# Nanobody mutations against a YokE-like PH domain

The target is a YokE-like PH domain-containing protein from the TACK group of archaea, and the sequence shown may be just one domain of it.

Target sequence: MSILKKGIPCESSLVLEDFLFPNETVKYQSANKINYLGEKFYFYITNQRILVYRSKGKFLKKDRIITEKLEDIKSLNYNEKGVMRKKALLSIQTESKRMFFEGKIPDIKAIWQELQKYTKKKGKKQC

The site consists mostly of strands, where hydrophobic L89 and F100 lie among polar and charged residues such as N77, K81, Q93, R98 and E102. It also takes in L37 and G38 in one loop, and F59 to K62 in another, near R54 and R64.

The binder is a 120-residue nanobody (VHH), and it is the current lead until a variant surpasses it.

Starting sequence: QVQLQESGGGLVQAGGSLRLSCAASGSTTPPKQMDWDRQAPGKQRELVATILSSGFIYYADSVKGRFTISRDNAKNTVYLQMNSLKPEDTAVYYCNARNLKSDNDLVDYWGQGTQVTVSS

In silico complex, binder last:
Amino acid sequence: MSILKKGIPCESSLVLEDFLFPNETVKYQSANKINYLGEKFYFYITNQRILVYRSKGKFLKKDRIITEKLEDIKSLNYNEKGVMRKKALLSIQTESKRMFFEGKIPDIKAIWQELQKYTKKKGKKQC
Amino acid sequence: QVQLQESGGGLVQAGGSLRLSCAASGSTTPPKQMDWDRQAPGKQRELVATILSSGFIYYADSVKGRFTISRDNAKNTVYLQMNSLKPEDTAVYYCNARNLKSDNDLVDYWGQGTQVTVSS
């Protein structure tokens, strides 16, 4: 009898894993949900894609997932707004989508910093 | 069903200004994201500016500092103030609204476009 430990629960179906490709592994999960088009999502980075995921619940009958291949990302922009209660915006443009993610500065900045690791080509321009 | 109507286009001299309007009808809820795109002859459509329902704004580098996007929620209208216009700004300008409304990820609405011509 072997049991893993440290408070990790027994596996129930993890909803995100149903959306991963067989060779796809999660490299990053945002600490908190962030806003996309008025709804709250977790932001994931895998070895292949970004995944913007919201599980089903009382107001959403099906899981909602939005994905883009890392190789399709054309630009990333980070902006802050506000005086007293500052918020951040991460802008991701791909060939097919233009996505804008909003949230608290620590959450959005962490995503932006992590994403740069996976979208950087050799000799990526600084600005 | 949301319908978008652009207006305010026209012919203007380089260095001049125009103000585009995009009035939305058919819904009382403002869209979560409103974009202005443009398409010049022989070019692909490109994003010009975005305003989110939160008030966050994005500008393409080519228009930053010259264009200002704004929203009047009482009139359900989004504006694009275009200053210091250049011949390169000549294009058809399109308004787009985006929401998450269904089990599908995105619902887009597009206007018919308004011509902006900047002469030298």

Numbering runs sequentially along each chain, with no antibody scheme, and all mutations are in the binder. Every structure and binding effect described here is a computational prediction, not a measurement.

## K32->A/F56->M

K32->A/F56->M has no clear effect on predicted binding. In CDR1, K32 rests against target L37 and G38, while alanine keeps only L37. In CDR2, the F56 ring lies across target K81, K87, A88, L89 and E102, while methionine keeps K81 and L89. Binder Y58 also loses touch with target S91. The lost contacts seem dispensable, and the current lead stays.

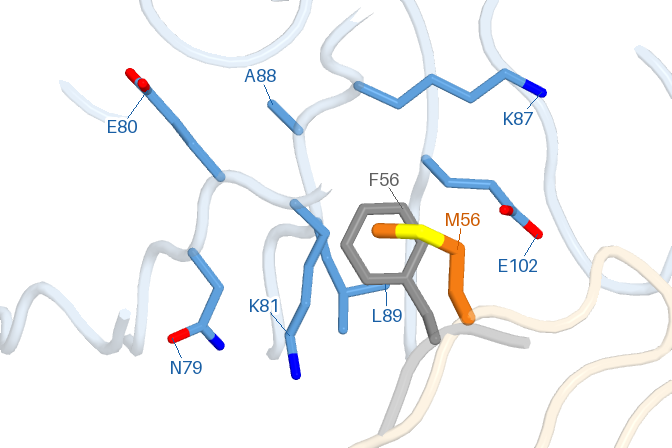
F56->M near target K81, K87, A88, L89 and E102, with the old side chain in gray, the new one in orange and target residues in blue. Here and below, any dashes link polar atoms that lie close in one sampled model; only those that persist from model to model count as bonds in the text.

## N99->M/S102->N

With N99->M/S102->N in place, the binder appears to match the current lead. In CDR3, N99 only grazes target L37, and S102 makes a backbone hydrogen bond to target R64. Neither replacement holds a steady contact, which suggests that this bond contributes little here. Neither is kept.

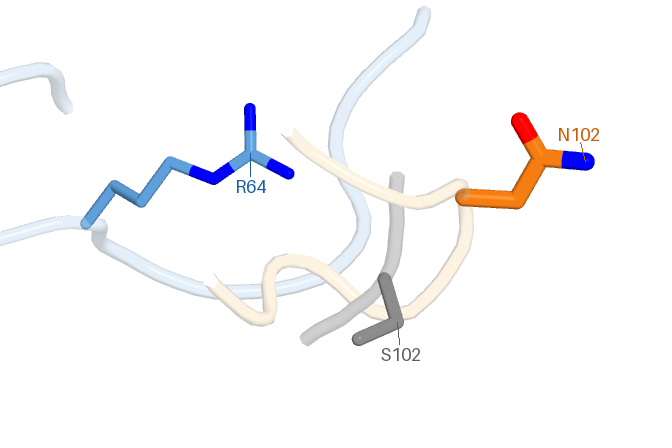
S102->N beside target R64.

## S54->R/F56->N

For this binder, S54->R/F56->N is predicted to hinder binding severely. The mutations remove two CDR2 features: the hydrogen bond from S54 to target E102 and the broad hydrophobic surface of F56. The variant cannot be placed reliably on the target. Arginine may be too long for the serine's place, and asparagine too small and polar to cover target L89, but their effects cannot be separated. Both are discarded.

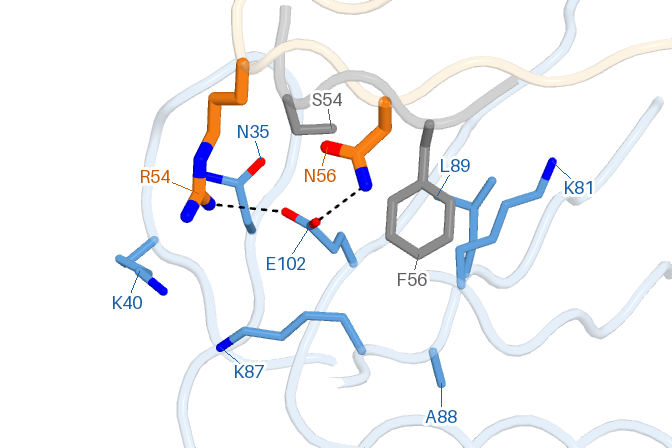
S54->R/F56->N with target K81, K87, A88, L89 and E102.

## K32->H/Q33->G

If K32->H/Q33->G is made, binding to the target is likely to be poorer. H32 keeps the lysine's contacts with target L37 and G38 and adds a hydrogen bond to the L37 backbone. Q33 spans target L37 and F100, and glycine gives up both. New packing by binder R98 on target R98 and F100, and by binder L106 on target I66, does not compensate. Since position 32 retains its contacts, the missing glutamine is the likelier cause. The current lead stands.

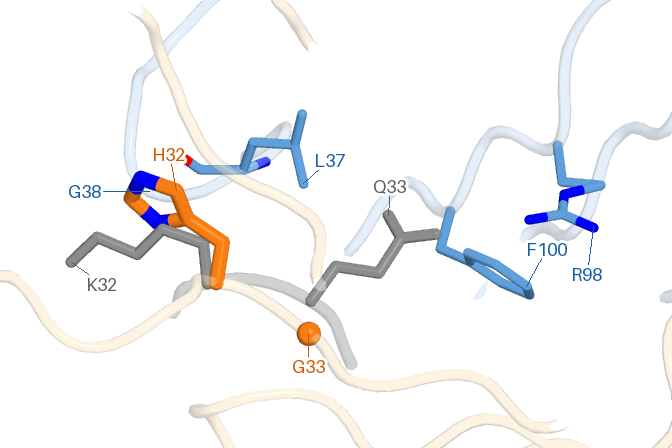
K32->H/Q33->G near target L37, G38, R98 and F100.

## I57->L/N99->P

I57->L/N99->P leaves predicted binding about the same. I57 in CDR2 brushes target L89, and N99 brushes target L37. Both faint contacts vanish, as does the one between binder Y58 and target S91. The two positions look peripheral, and the mutations are not carried forward.

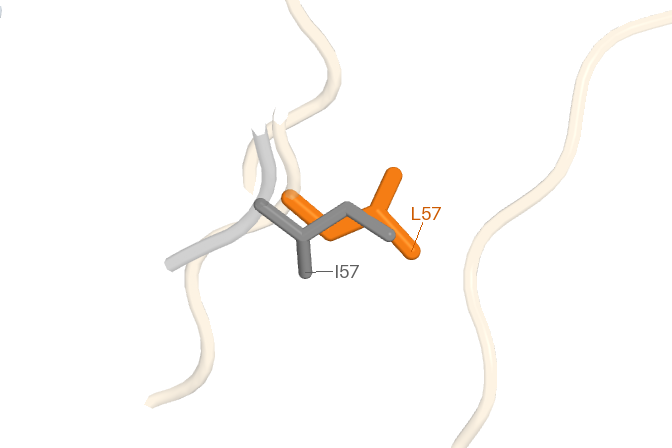
I57->L, with no target residue close enough to be drawn.

## Y58->W/D103->L

With Y58->W/D103->L in place, the binder appears to underperform the current lead. Y58 in CDR2 lies against target N77, S91 and F100 and hydrogen-bonds to Q93, whereas tryptophan here keeps only F100. In CDR3, D103 sits at the edge of target K62 and R64, while leucine just reaches F41. The backbone bond from binder S102 to target R64 also goes. Either the reduced contact at 58 or the loss of an acid near basic residues could be responsible. The pair is dropped.

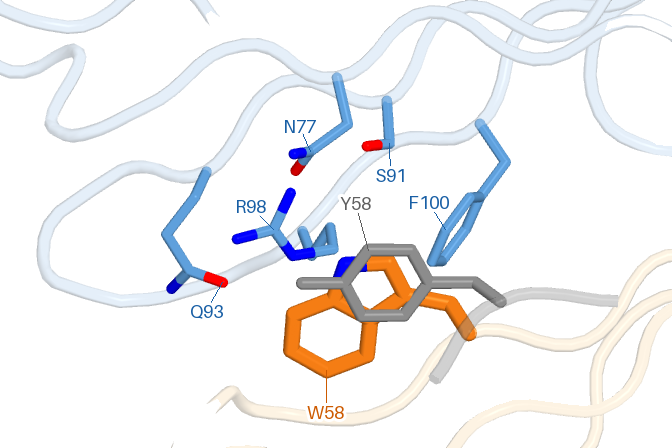
Y58->W among target N77, S91, Q93, R98 and F100.

## F56->M/S102->I

For this binder, F56->M/S102->I is neutral in predicted binding. M56 contacts target K81, L89 and E102 but misses K87 and A88, which the ring reaches. I102 preserves the serine's bond to target R64, as is possible for a bond made through the backbone. A flexible hydrophobic side chain again seems adequate at 56. The current lead is unchanged.

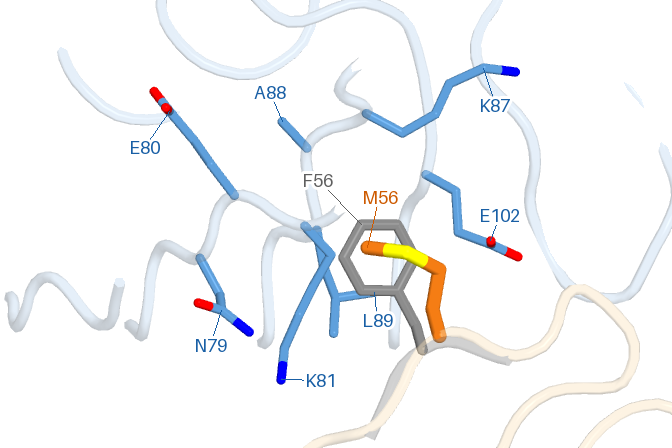
F56->M against target K81, K87, A88, L89 and E102.

## S54->E/F56->Y

If S54->E/F56->Y is made, binding is likely to be weaker. E54 loses the serine's hydrogen bond to target E102 and only skims target N35 and G38, plausibly because the two acids repel. Y56 forms its own hydrogen bond to E102 and keeps K81, but leaves target K87, A88 and L89.

Binder Q33 gains a bond to the backbone of target R98. However, the backbone bond from binder G55 to target K81 is lost, along with the contacts of binder K32 with target G38 and binder Y58 with target S91. CDR2 seems less well seated, and neither mutation is kept.

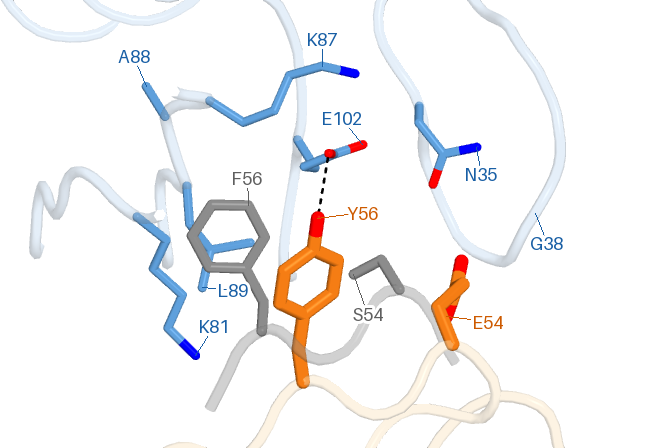
S54->E/F56->Y near target N35, G38, K81, L89 and E102.

## D35->A/Y58->W

D35->A/Y58->W improves predicted binding. D35 in CDR1 forms a salt bridge with target R98, which alanine hardly reaches. Binder N96 in CDR3 now hydrogen-bonds to that arginine, and framework L47 gains contact with target F100. W58 trades the tyrosine's hydrogen bond to target Q93 for one to N77, and packs against Q93 and F100.

Target R98 also has framework D37 as a partner, so a second acid may be unnecessary. Because Y58->W fares worse alongside D103->L, its value may depend on context, and neither mutation can take the credit alone. This variant becomes the current lead.

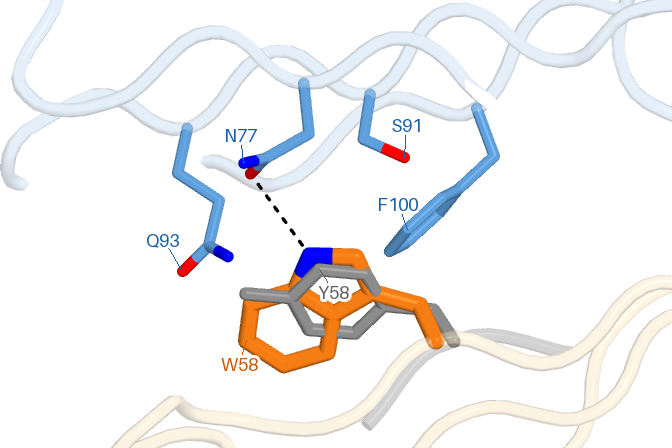
Y58->W beside target N77, S91, Q93 and F100.

## K32->Q/L106->V

With K32->Q/L106->V in place, the binder appears to equal the current lead. Q32 keeps the lysine's contacts with target L37 and G38 and adds a hydrogen bond to the G38 backbone. In CDR3, L106 rests on target Y36, while the shorter valine meets L37. Position 32 apparently needs no positive charge, and the extra bond brings no evident net gain. The pair is not adopted.

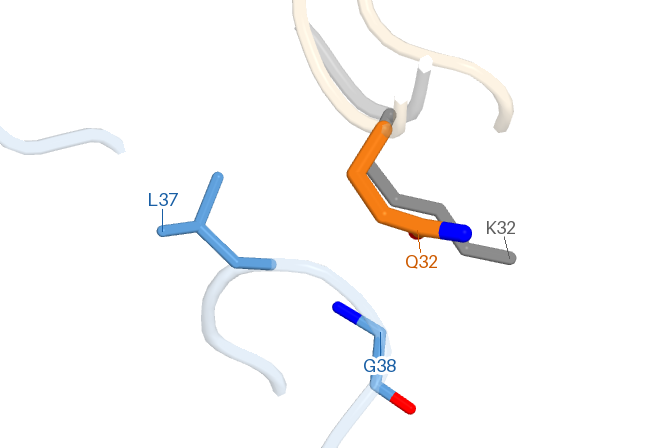
K32->Q next to target L37 and G38.

## L52->M/I57->V

For this binder, L52->M/I57->V is predicted to be binding-neutral. L52 in CDR2 touches target F100 and E102, and methionine retains F100. V57 stays at the fringe of target N79 and L89, like the isoleucine, and binder F56 picks up N79. Both swaps preserve hydrophobic character, which may be why they are tolerated. The current lead stays.

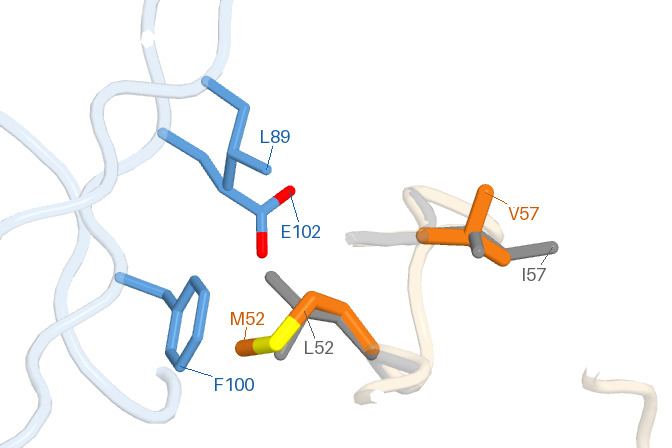
L52->M/I57->V near target L89, F100 and E102.

## T50->F/N99->V

If T50->F/N99->V is made, binding is likely to be much poorer. T50 in CDR2 sits against target F100, while N99 has only marginal contact with target L37. The variant yields no trustworthy binding pose. Position 99 tolerates methionine and proline in earlier variants, so suspicion falls on the phenylalanine, whose ring may not fit in the threonine's space. Both mutations are discarded.

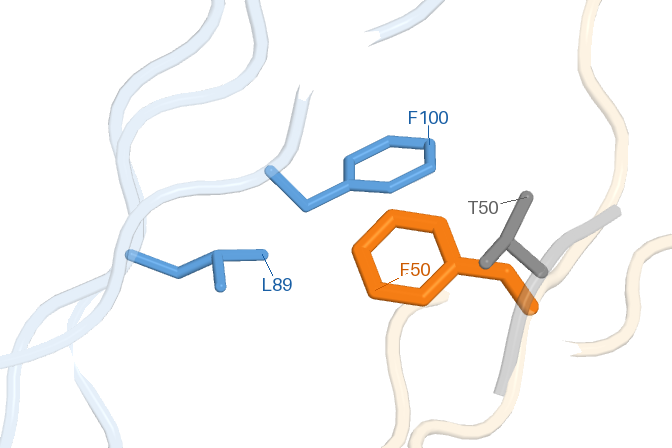
T50->F with target L89 and F100.

## K101->P/S102->P

K101->P/S102->P strengthens predicted binding. In CDR3, P101 keeps the backbone hydrogen bond that K101 makes to target R64. S102 is barely in reach of R64 in the current lead, whereas P102 makes a backbone bond to target R54. Binder D105 also gains a salt bridge with target K62.

Prolines restrict the backbone while leaving its carbonyls free to accept hydrogen bonds, so they may hold the loop in a shape that suits these arginines. Removing a lysine near a basic patch could also help. This variant becomes the current lead.

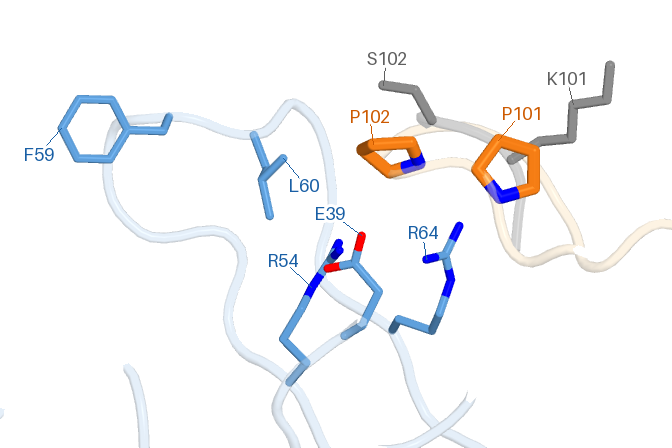
K101->P/S102->P near target E39, R54, F59, L60 and R64.

## P31->I/F56->M

With P31->I/F56->M in place, the binder appears to outbind the current lead. Neither proline nor isoleucine at CDR1 position 31 makes steady contact with the target. M56 covers target K81, K87, A88 and L89, giving up only the ring's contact with E102, and binder W58 gains packing on target N77 and S91.

Methionine's flexibility may let the nearby tryptophan settle, but F56->M appears in two earlier neutral variants, both with Y58. An indirect effect of I31 on CDR1 is also possible, and the contacts do not decide the matter. Both mutations enter the current lead.

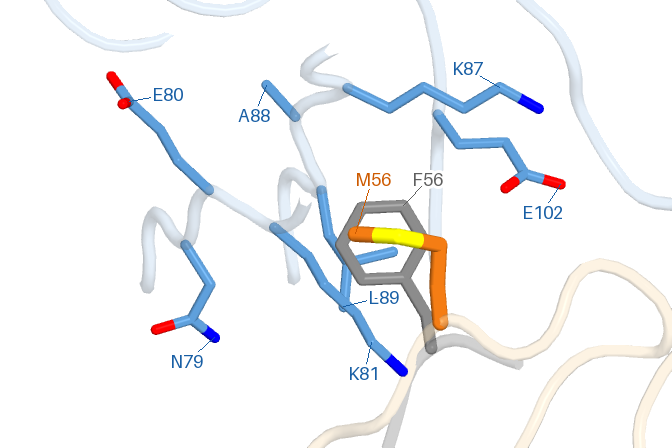
F56->M alongside target K81, K87, A88, L89 and E102.

## L52->E/L106->I

For this binder, L52->E/L106->I is predicted to hinder binding sharply. L52 packs against target F100 and E102, but glutamate only grazes L37 and F100. I106 contacts target Y36 and I66, where the leucine merely brushes Y36 and L37.

The binder shifts on the target, losing the bonds from its S54 to target E102 and its G55 to target K81, plus the contact of its K32 with target G38. Placing an acid between an aromatic ring and another acid is the probable cause. Neither mutation is kept.

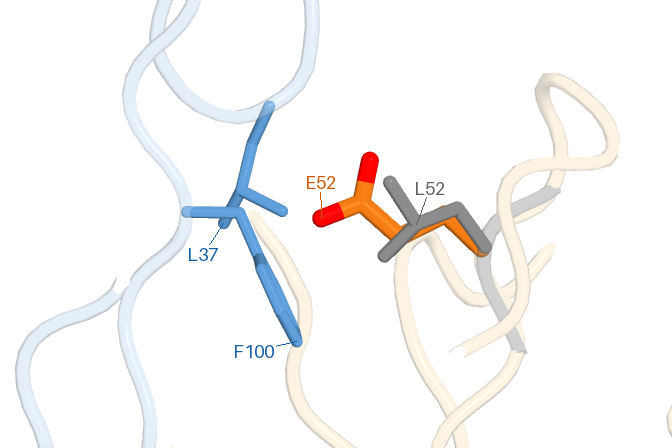
L52->E near target L37 and F100, with the old binder laid onto the new pose.

## N104->W/D105->W

If N104->W/D105->W is made, binding is likely to be poorer. In CDR3, N104 makes a backbone hydrogen bond to target R64 and D105 pairs with target K62. W104 scarcely meets R64, and W105 has no steady partner. Binder L100, P102 and D103 also lose their respective contacts with target Y36, R54 and L60. Two bulky rings seem to unsettle the loop while removing a useful charge. The current lead stands.

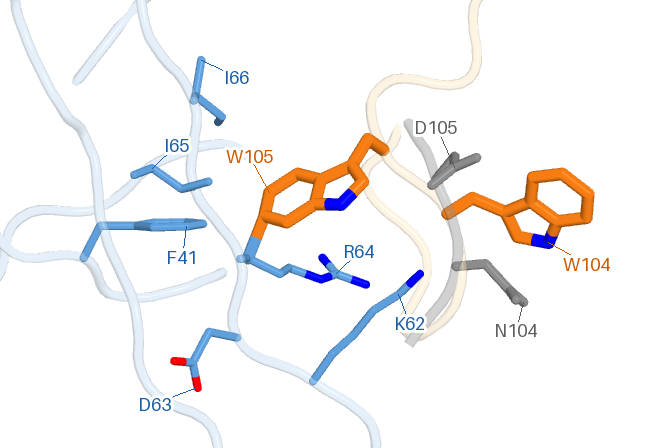
N104->W/D105->W near target F41, K62, R64 and I66.

## T50->I/N96->H

T50->I/N96->H weakens predicted binding. I50 still touches target F100, and H96 still hydrogen-bonds to target R98. The losses fall on other residues: binder L52 leaves target F100, and binder W58 no longer packs on target N77 and S91. Both new side chains are larger and may crowd their neighbors, though neither is tested alone. The pair is dropped.

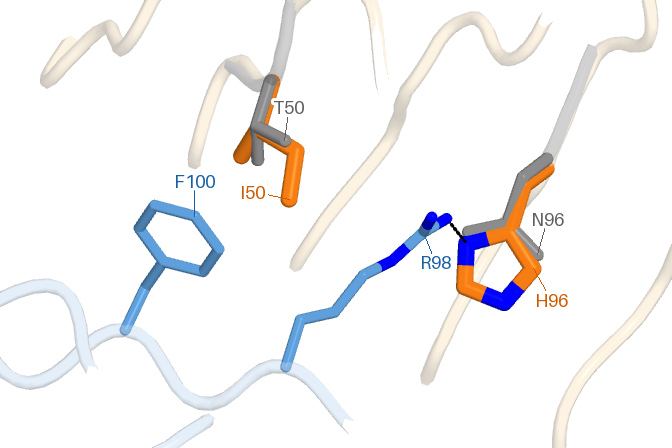
T50->I/N96->H beside target R98 and F100.

## The final design

The best design overall carries P31->I/D35->A/F56->M/Y58->W/K101->P/S102->P. It is predicted to bind far better than the starting nanobody, and its interface is modelled with confidence.

Final sequence: QVQLQESGGGLVQAGGSLRLSCAASGSTTPIKQMAWDRQAPGKQRELVATILSSGMIWYADSVKGRFTISRDNAKNTVYLQMNSLKPEDTAVYYCNARNLPPDNDLVDYWGQGTQVTVSS

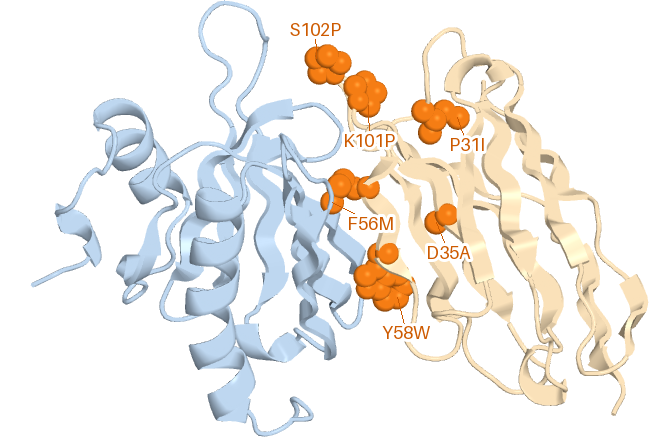
The whole final complex, with the target in pale blue, the binder in pale orange and the side chains that differ from the start as orange spheres.

## What this target wants from a binder

The predictions favor close packing around target F100, supplied by binder Q33, L47, T50, L52 and W58. They prefer a small side chain at 50, a hydrophobic one such as leucine or methionine at 52, and glutamine over glycine at 33. Tryptophan at 58 is favored in combination with alanine at 35. Target R98 is then served by the acid of binder D37 and a hydrogen bond from binder N96.

In the rest of CDR2, the models favor serine at 54 for target E102, the G55 backbone for target K81, and methionine or phenylalanine at 56 over target L89. In CDR3, they favor L100 against target Y36, L37 and F41, prolines at 101 and 102 presenting their backbone to target R54 and R64, and an acid at 105 for target K62. Binder positions 32, 57 and 99 appear tolerant.

The changes to avoid, each inferred from paired mutations, are added bulk at 50, an acid at 52, long charged side chains at 54, asparagine at 56, and large aromatics at 104 and 105. Replacing the acid at 103 with leucine is also suspect.